# Designing a minibinder for a Parvibaculaceae RNA-binding protein

The target is an RNA-binding protein from Parvibaculaceae, possibly a single domain of it.

Target sequence: MTPEHTRSDSRASGKKSPERTCIATGETGTPASLIRFAIGPEGEVVADLEGKLPGRGIWVSARREAIEKAVAKGLFARAARRSVKAPADLADQVEAGLRRRVLALLGLARKAGQLMAGLAKVEDTAAKAHVVALFLASDAGAEGQRNAGALSARTNAPVVTAFSAEQLGLALGRPNVVHAALTAGGAARKGPARQMSQPGAQERGNAEGGLASGAPVRDKLSRLILDEVGRLQGFLGGA

Starting minibinder: DDDDDLEAELFEALLRQLAREIKKRRASDDSDDDSDEAEEKLYREAWQIYKANGGSFKEFIAQLKQYAR

Every structure and binding outcome here is a computational prediction, and none comes from an assay.

## 1. R25Q+S35A+I61P

Problem: Is binding predicted to survive R25Q+S35A+I61P intact?

Solution: No, predicted binding weakens, and the mutant cannot be placed reliably on the target. In the starting design, binder Arg25 lies near the like-charged target Arg36, Ser35 touches target Pro54 and hydrogen-bonds to the Gly55 backbone, and Ile61 rests on target Leu53. Proline probably disrupts helix 3, though the substitutions are not tested separately. The starting design remains the template, the best design so far.

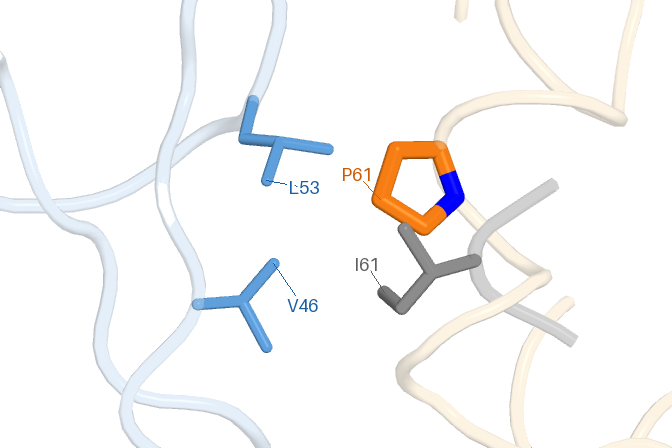
I61P beside target Val46 and Leu53, with the old side chain gray, the new one orange and target residues blue. These views use one predicted model apiece and draw its polar contacts as dashes; a bond that most other predictions lack is treated as absent in the text.

## 2. A27E

Problem: Does A27E bring about stronger predicted binding than that of the template?

Solution: No; it roughly matches the template, which stays. Neither alanine nor glutamate at this helix 1 position holds a steady target contact, so the added charge apparently finds no partner.

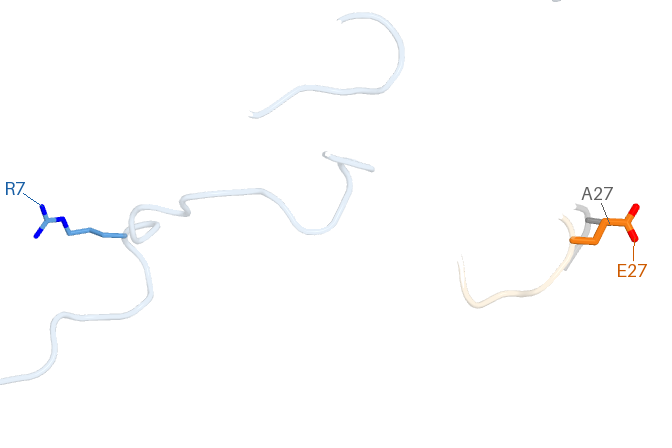
A27E with target Arg7.

## 3. S31T

Problem: Should S31T be considered a predicted gain-of-binding mutant?

Solution: No, the predicted effect is neutral, and the template stays. Ser31, in the binder's loop, hydrogen-bonds through its backbone to target Arg20, while threonine makes no lasting contact. That bond seems dispensable.

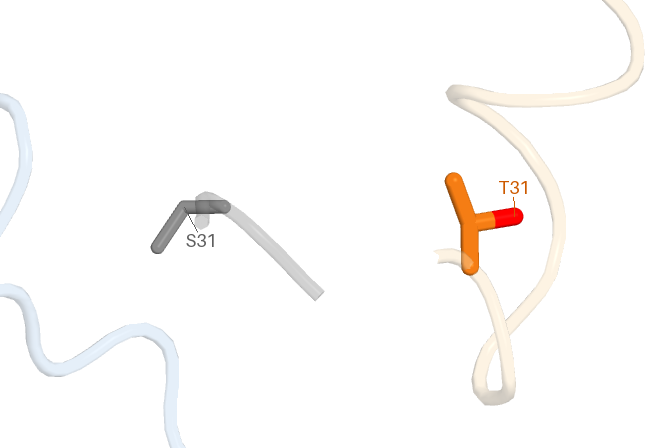
S31T, with the old binder laid onto the new pose and no target residue close enough to draw.

## 4. F57Q

Problem: Does modelled binding survive F57Q intact?

Solution: Yes, essentially intact, but the substitution is not kept. Phe57 in helix 3 lies against target Pro41, Glu44 and Val46. Glutamine leaves Val46, touches Gly40, Pro41, Glu42 and Glu44, and hydrogen-bonds to Glu44 and the backbone of Glu42 and Gly43. Binder Phe60 also reaches target Pro41. These additions plausibly offset the loss of the ring.

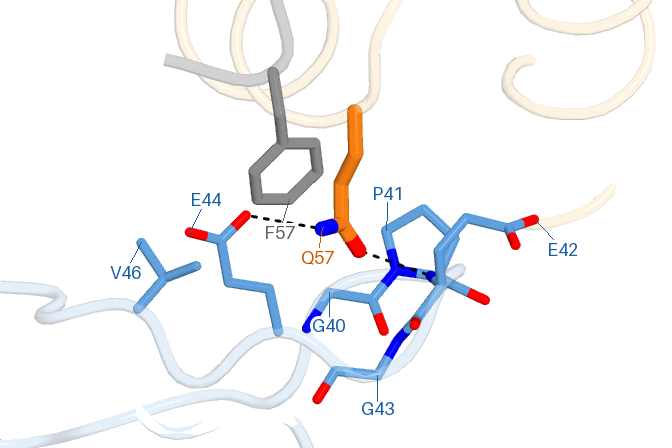
F57Q among target Gly40, Pro41, Glu42, Gly43, Glu44 and Val46.

## 5. Y43M+A68L

Problem: Is Y43M+A68L expected to bind more strongly than the template?

Solution: Yes, stronger binding is predicted, and this mutant becomes the template. In helix 2, Met43 keeps tyrosine's contacts with target Pro41 and Pro54 but not Gly40. In helix 3, Leu68 touches target Lys52, as alanine did. Binder Leu18 leaves target Pro54, Arg26 leaves target Gly51, and Arg25 moves away from target Arg36. Flexible methionine may fit the prolines better, or leucine may cover more of the lysine's hydrocarbon stem; neither can be credited alone.

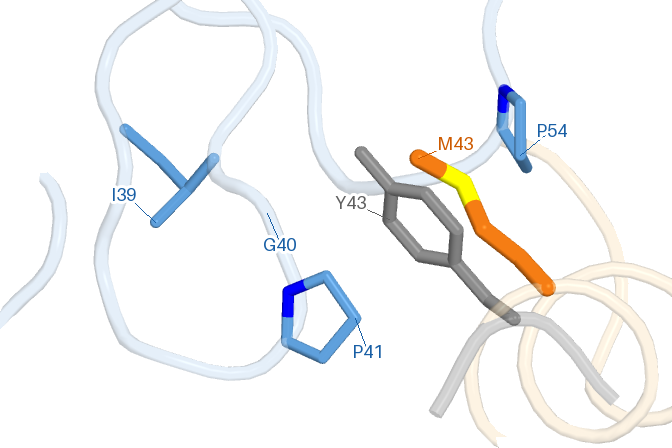
Y43M with target Ile39, Gly40, Pro41 and Pro54.

## 6. S35T

Problem: Does S35T count as a gain-of-binding mutant in the predictions?

Solution: No, predicted binding is about level, so the template stays. Loop residue Ser35 hydrogen-bonds to the backbone of target Gly55, whereas threonine only grazes target Arg56. This bond, too, appears to matter little.

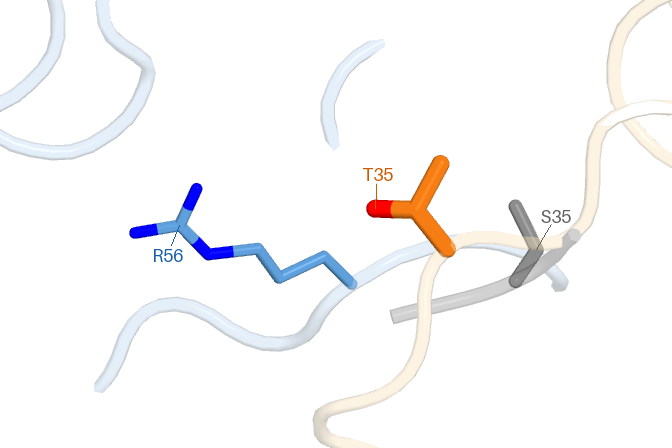
S35T near target Arg56, with the old binder laid onto the new pose.

## 7. D36Y

Problem: Does computed binding survive D36Y intact?

Solution: Yes, and it is predicted to improve, making this the new template. Binder Asp36, in the loop, has no steady contact, but tyrosine settles against target Gly55 and Arg56. A flat ring can lie along exposed glycine backbone and an arginine side chain, a likely source of the gain. Binder Asp33 now forms a salt bridge with target Arg56, Glu39 hydrogen-bonds to the target's Gly55 backbone, and Leu18 returns to target Pro54. Binder Phe57 and Leu68 lose target Pro41 and Lys52, respectively.

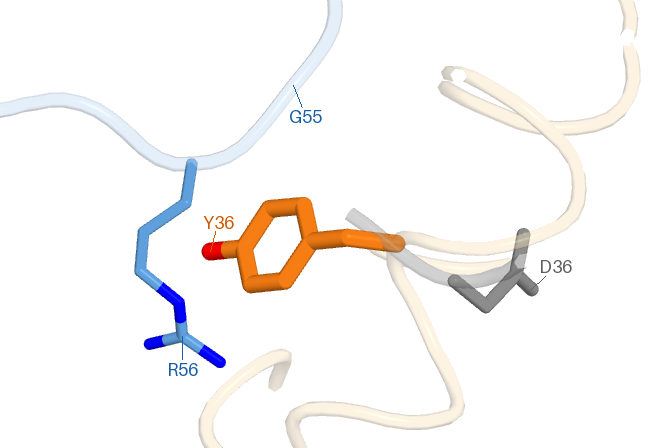
D36Y at target Gly55 and Arg56, with the old binder laid onto the new pose.

## 8. F57I+K65E

Problem: Does F57I+K65E strengthen predicted binding beyond that of the template?

Solution: No; the two are comparable, and the template stays. Ile57 keeps target Glu44 and trades Gly40 and Val46 for Pro41. Glu65, also in helix 3, still touches target Leu53 but lacks lysine's backbone hydrogen bond to target Lys52. Binder Leu64 loses Leu53, while binder Met43, Phe60 and Ile61 pick up target Gly40, Pro41 and Val46, respectively. Neighbors seem to compensate for the losses.

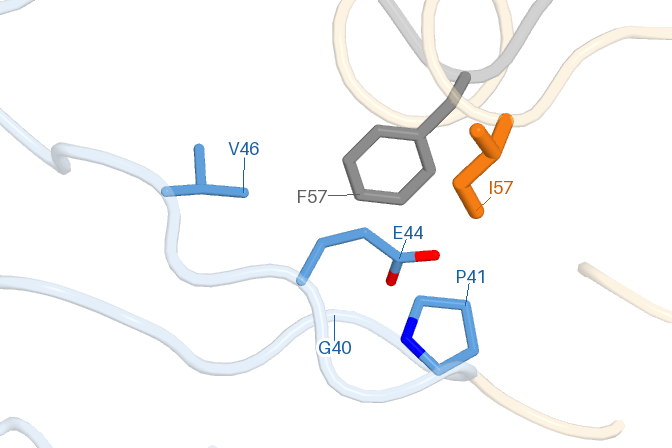
F57I with target Gly40, Pro41, Glu44 and Val46.

## 9. D32V+F57D+L64V

Problem: Should D32V+F57D+L64V be considered a predicted gain-of-binding mutant?

Solution: No, predicted binding falls sharply, no trustworthy pose emerges, and the template stays. In the template, loop residue Asp32 brushes target Arg56, Phe57 covers target Gly40, Glu44 and Val46, and Leu64 meets target Leu53 and Pro54. Aspartate at 57 could be repelled by Glu44, and valine at 64 is shorter and less suited to a helix. Either is plausible, but no substitution is isolated.

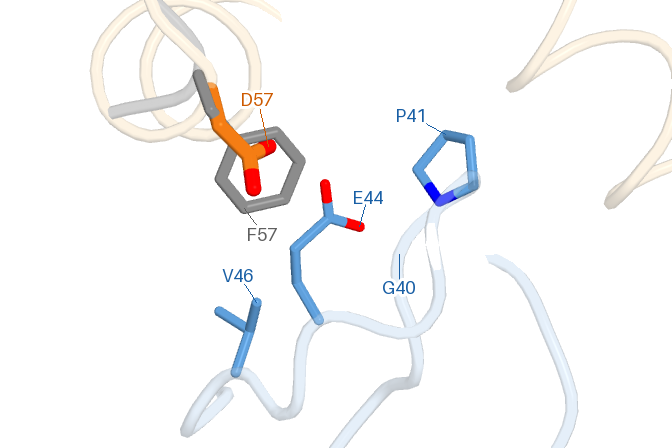
F57D near target Gly40, Pro41, Glu44 and Val46, with the mutant laid onto the earlier design's pose.

## 10. Y36E

Problem: Is binding expected to survive Y36E intact?

Solution: No, it weakens in the prediction, and Tyr36 is retained. Glutamate still touches target Gly55 and Arg56, but the pose shifts. Binder Asp33 loses its salt bridge to Arg56, and binder Arg25 again nears target Arg36. Binder Glu39 and Glu40 gain target Pro54 and Gly55, respectively. With both aspartate and glutamate trailing tyrosine, this site seems to favor its ring over a negative charge.

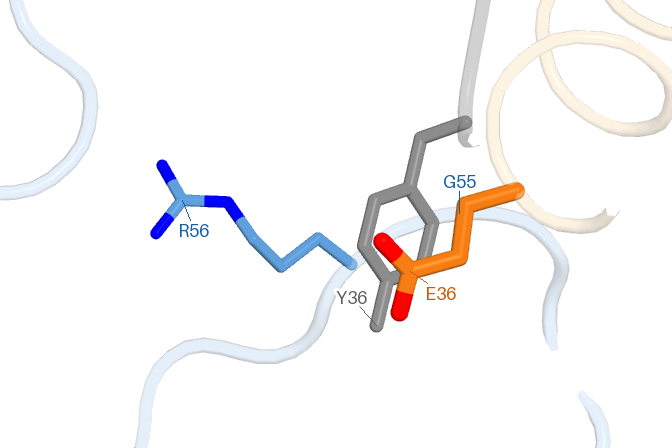
Y36E with target Gly55 and Arg56.

## 11. I22V

Problem: Does I22V bring about stronger modelled binding than that of the template?

Solution: Yes, stronger binding is predicted, and the mutant becomes the template. Both side chains at this helix 1 position touch target Pro54. Binder Glu39 gains Pro54 and Phe57 regains target Pro41, although Leu64 loses target Leu53 and Arg25 sits near target Arg36. The smaller valine may let the helices seat better, but the contacts give no clear explanation.

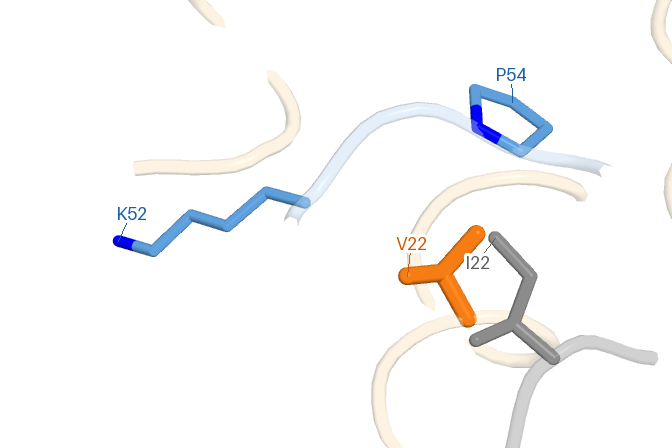
I22V with target Lys52 and Pro54.

## 12. D29G+D33E+I61L

Problem: Is D29G+D33E+I61L a gain-of-binding mutant by prediction?

Solution: Yes, it gains predicted binding and takes over as template. In the loop, Gly29 gives up a faint contact with target Lys15, and Glu33 loses aspartate's salt bridge to target Arg56. Binder Asp32 and Asp34 instead hydrogen-bond to Arg56 through their backbones. In helix 3, Leu61 reaches target Val46, where the template's isoleucine has no stable contact. The gain could come from the rearranged loop, the hydrophobic contact or both.

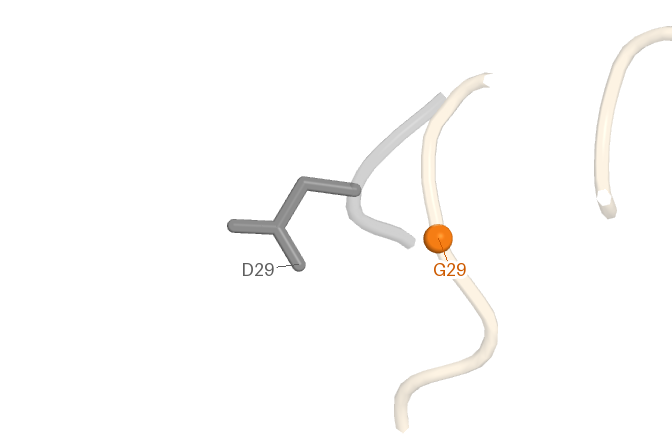
D29G, with the old binder laid onto the new pose and no target residue close enough to draw.

## 13. L6E+Q17E

Problem: Does predicted binding survive L6E+Q17E intact?

Solution: Yes, about unchanged, and the template stays. Neither helix 1 position engages the target steadily before or after, which probably explains why the extra negative charge makes little difference.

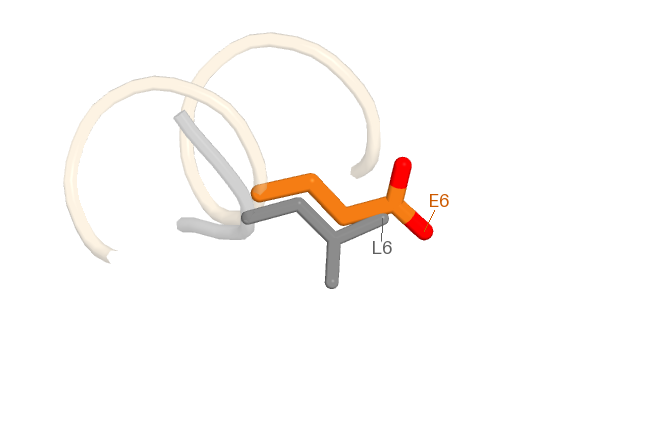
L6E, with no target residue close enough to draw.

## 14. L61Y

Problem: Does L61Y lead to stronger computed binding than that of the template?

Solution: No, predicted binding weakens, so Leu61 stays. Tyrosine keeps target Val46 and adds Leu53, and binder Phe57 gains target Gly40. The added contacts do not explain the loss. Perhaps a bulky ring with a polar hydroxyl fits this hydrophobic patch less comfortably than leucine.

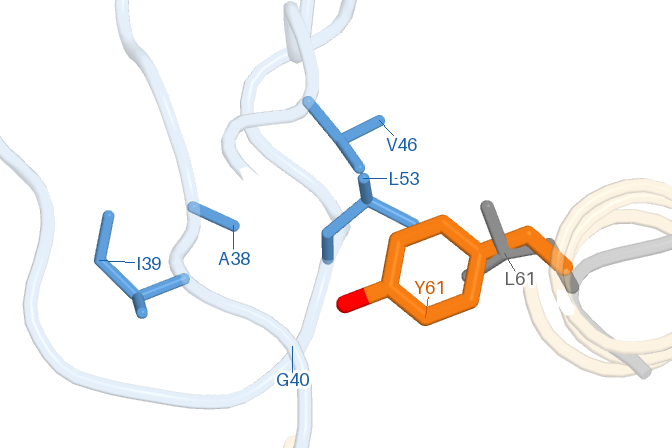
L61Y among target Ala38, Ile39, Gly40, Val46 and Leu53.

## 15. Y36W+F57R

Problem: Should Y36W+F57R be considered a predicted gain-of-binding mutant?

Solution: No, it loses predicted binding, and the template stays. Trp36 touches target Gly55 and Arg56, as tyrosine does. Arg57 keeps target Pro41 and Glu44 and forms a salt bridge with the latter, but loses Val46. Binder Glu40 pairs with target Arg82, and binder Met43 and Phe60 reach target Gly40 and Pro41. However, binder Arg26 leaves target Lys52, and the backbone bonds from binder Asp32 and Asp34 to target Arg56 vanish. The larger ring may unsettle the loop, but the arginine could also be responsible.

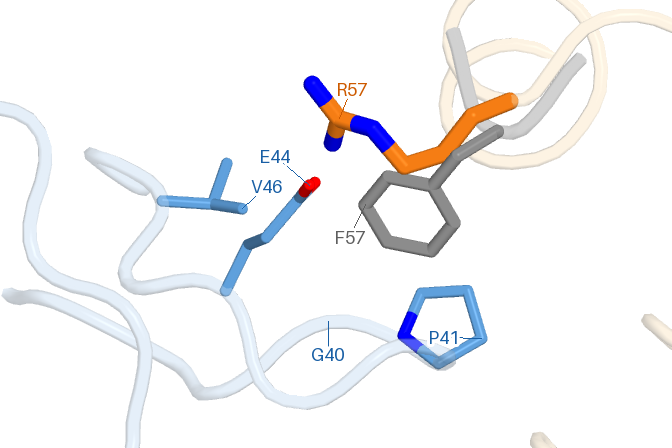
F57R with target Gly40, Pro41, Glu44 and Val46.

## 16. R26Q

Problem: Does modelled binding survive R26Q intact?

Solution: Yes, much as before, and the template stays. In helix 1, glutamine keeps arginine's contact with target Lys52 and adds a hydrogen bond to the Gly51 backbone. Binder Asp32 and Asp34 lose their backbone bonds to target Arg56, while binder Glu33 forms a salt bridge with it. Binder Glu40 and Lys51 gain packing on target Gly55 and Glu42. The exchanges appear to cancel, suggesting that those backbone bonds are replaceable.

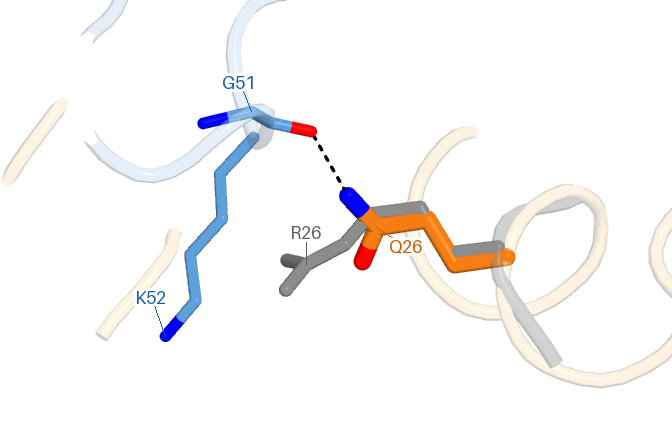
R26Q with target Gly51 and Lys52, with the old binder laid onto the new pose.

## What the predictions favor

The best design is mutant 12, which carries I22V+D29G+D33E+D36Y+Y43M+I61L+A68L relative to the start. It is predicted to bind far better than the starting design, with a confidently modelled interface.

Final minibinder: DDDDDLEAELFEALLRQLAREVKKRRASGDSDEDSYEAEEKLMREAWQIYKANGGSFKEFLAQLKQYLR

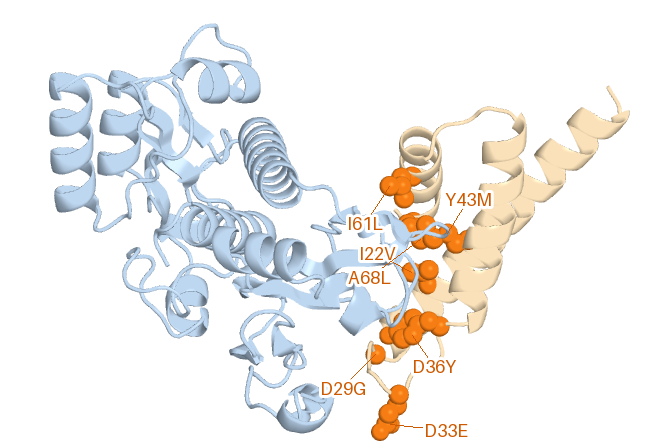
The final complex, with the target pale blue, the binder pale orange and side chains that differ from the start as orange spheres.

The predictions favor aliphatic side chains around the target's Lys52 to Pro54 loop. Binder Leu18, Val22, Met43 and Leu64 surround target Pro54, with valine preferred to isoleucine at 22, while binder Lys65 and Leu68 meet target Leu53. At target Gly55 and Arg56, the favored partner is tyrosine at binder position 36, supported by hydrogen bonds from binder Asp32, Asp34 and Glu39.

On the other side of the site, binder Met43, Arg44, Trp47 and Phe57 cover target Pro41. Target Glu42 takes a hydrogen bond from binder Trp47 and a salt bridge from Lys51, though neither is varied here. Binder position 57 accepts phenylalanine, glutamine or, alongside K65E, isoleucine. Position 61 favors leucine against target Val46.

The predictions argue against acidic residues at binder position 36 and tyrosine at 61. Proline at 61, aspartate or arginine at 57, valine at 32 or 64 and tryptophan at 36 are suspect, but appear only in combinations. Added charge away from the interface brings no predicted benefit, and extra contacts alone do not ensure one.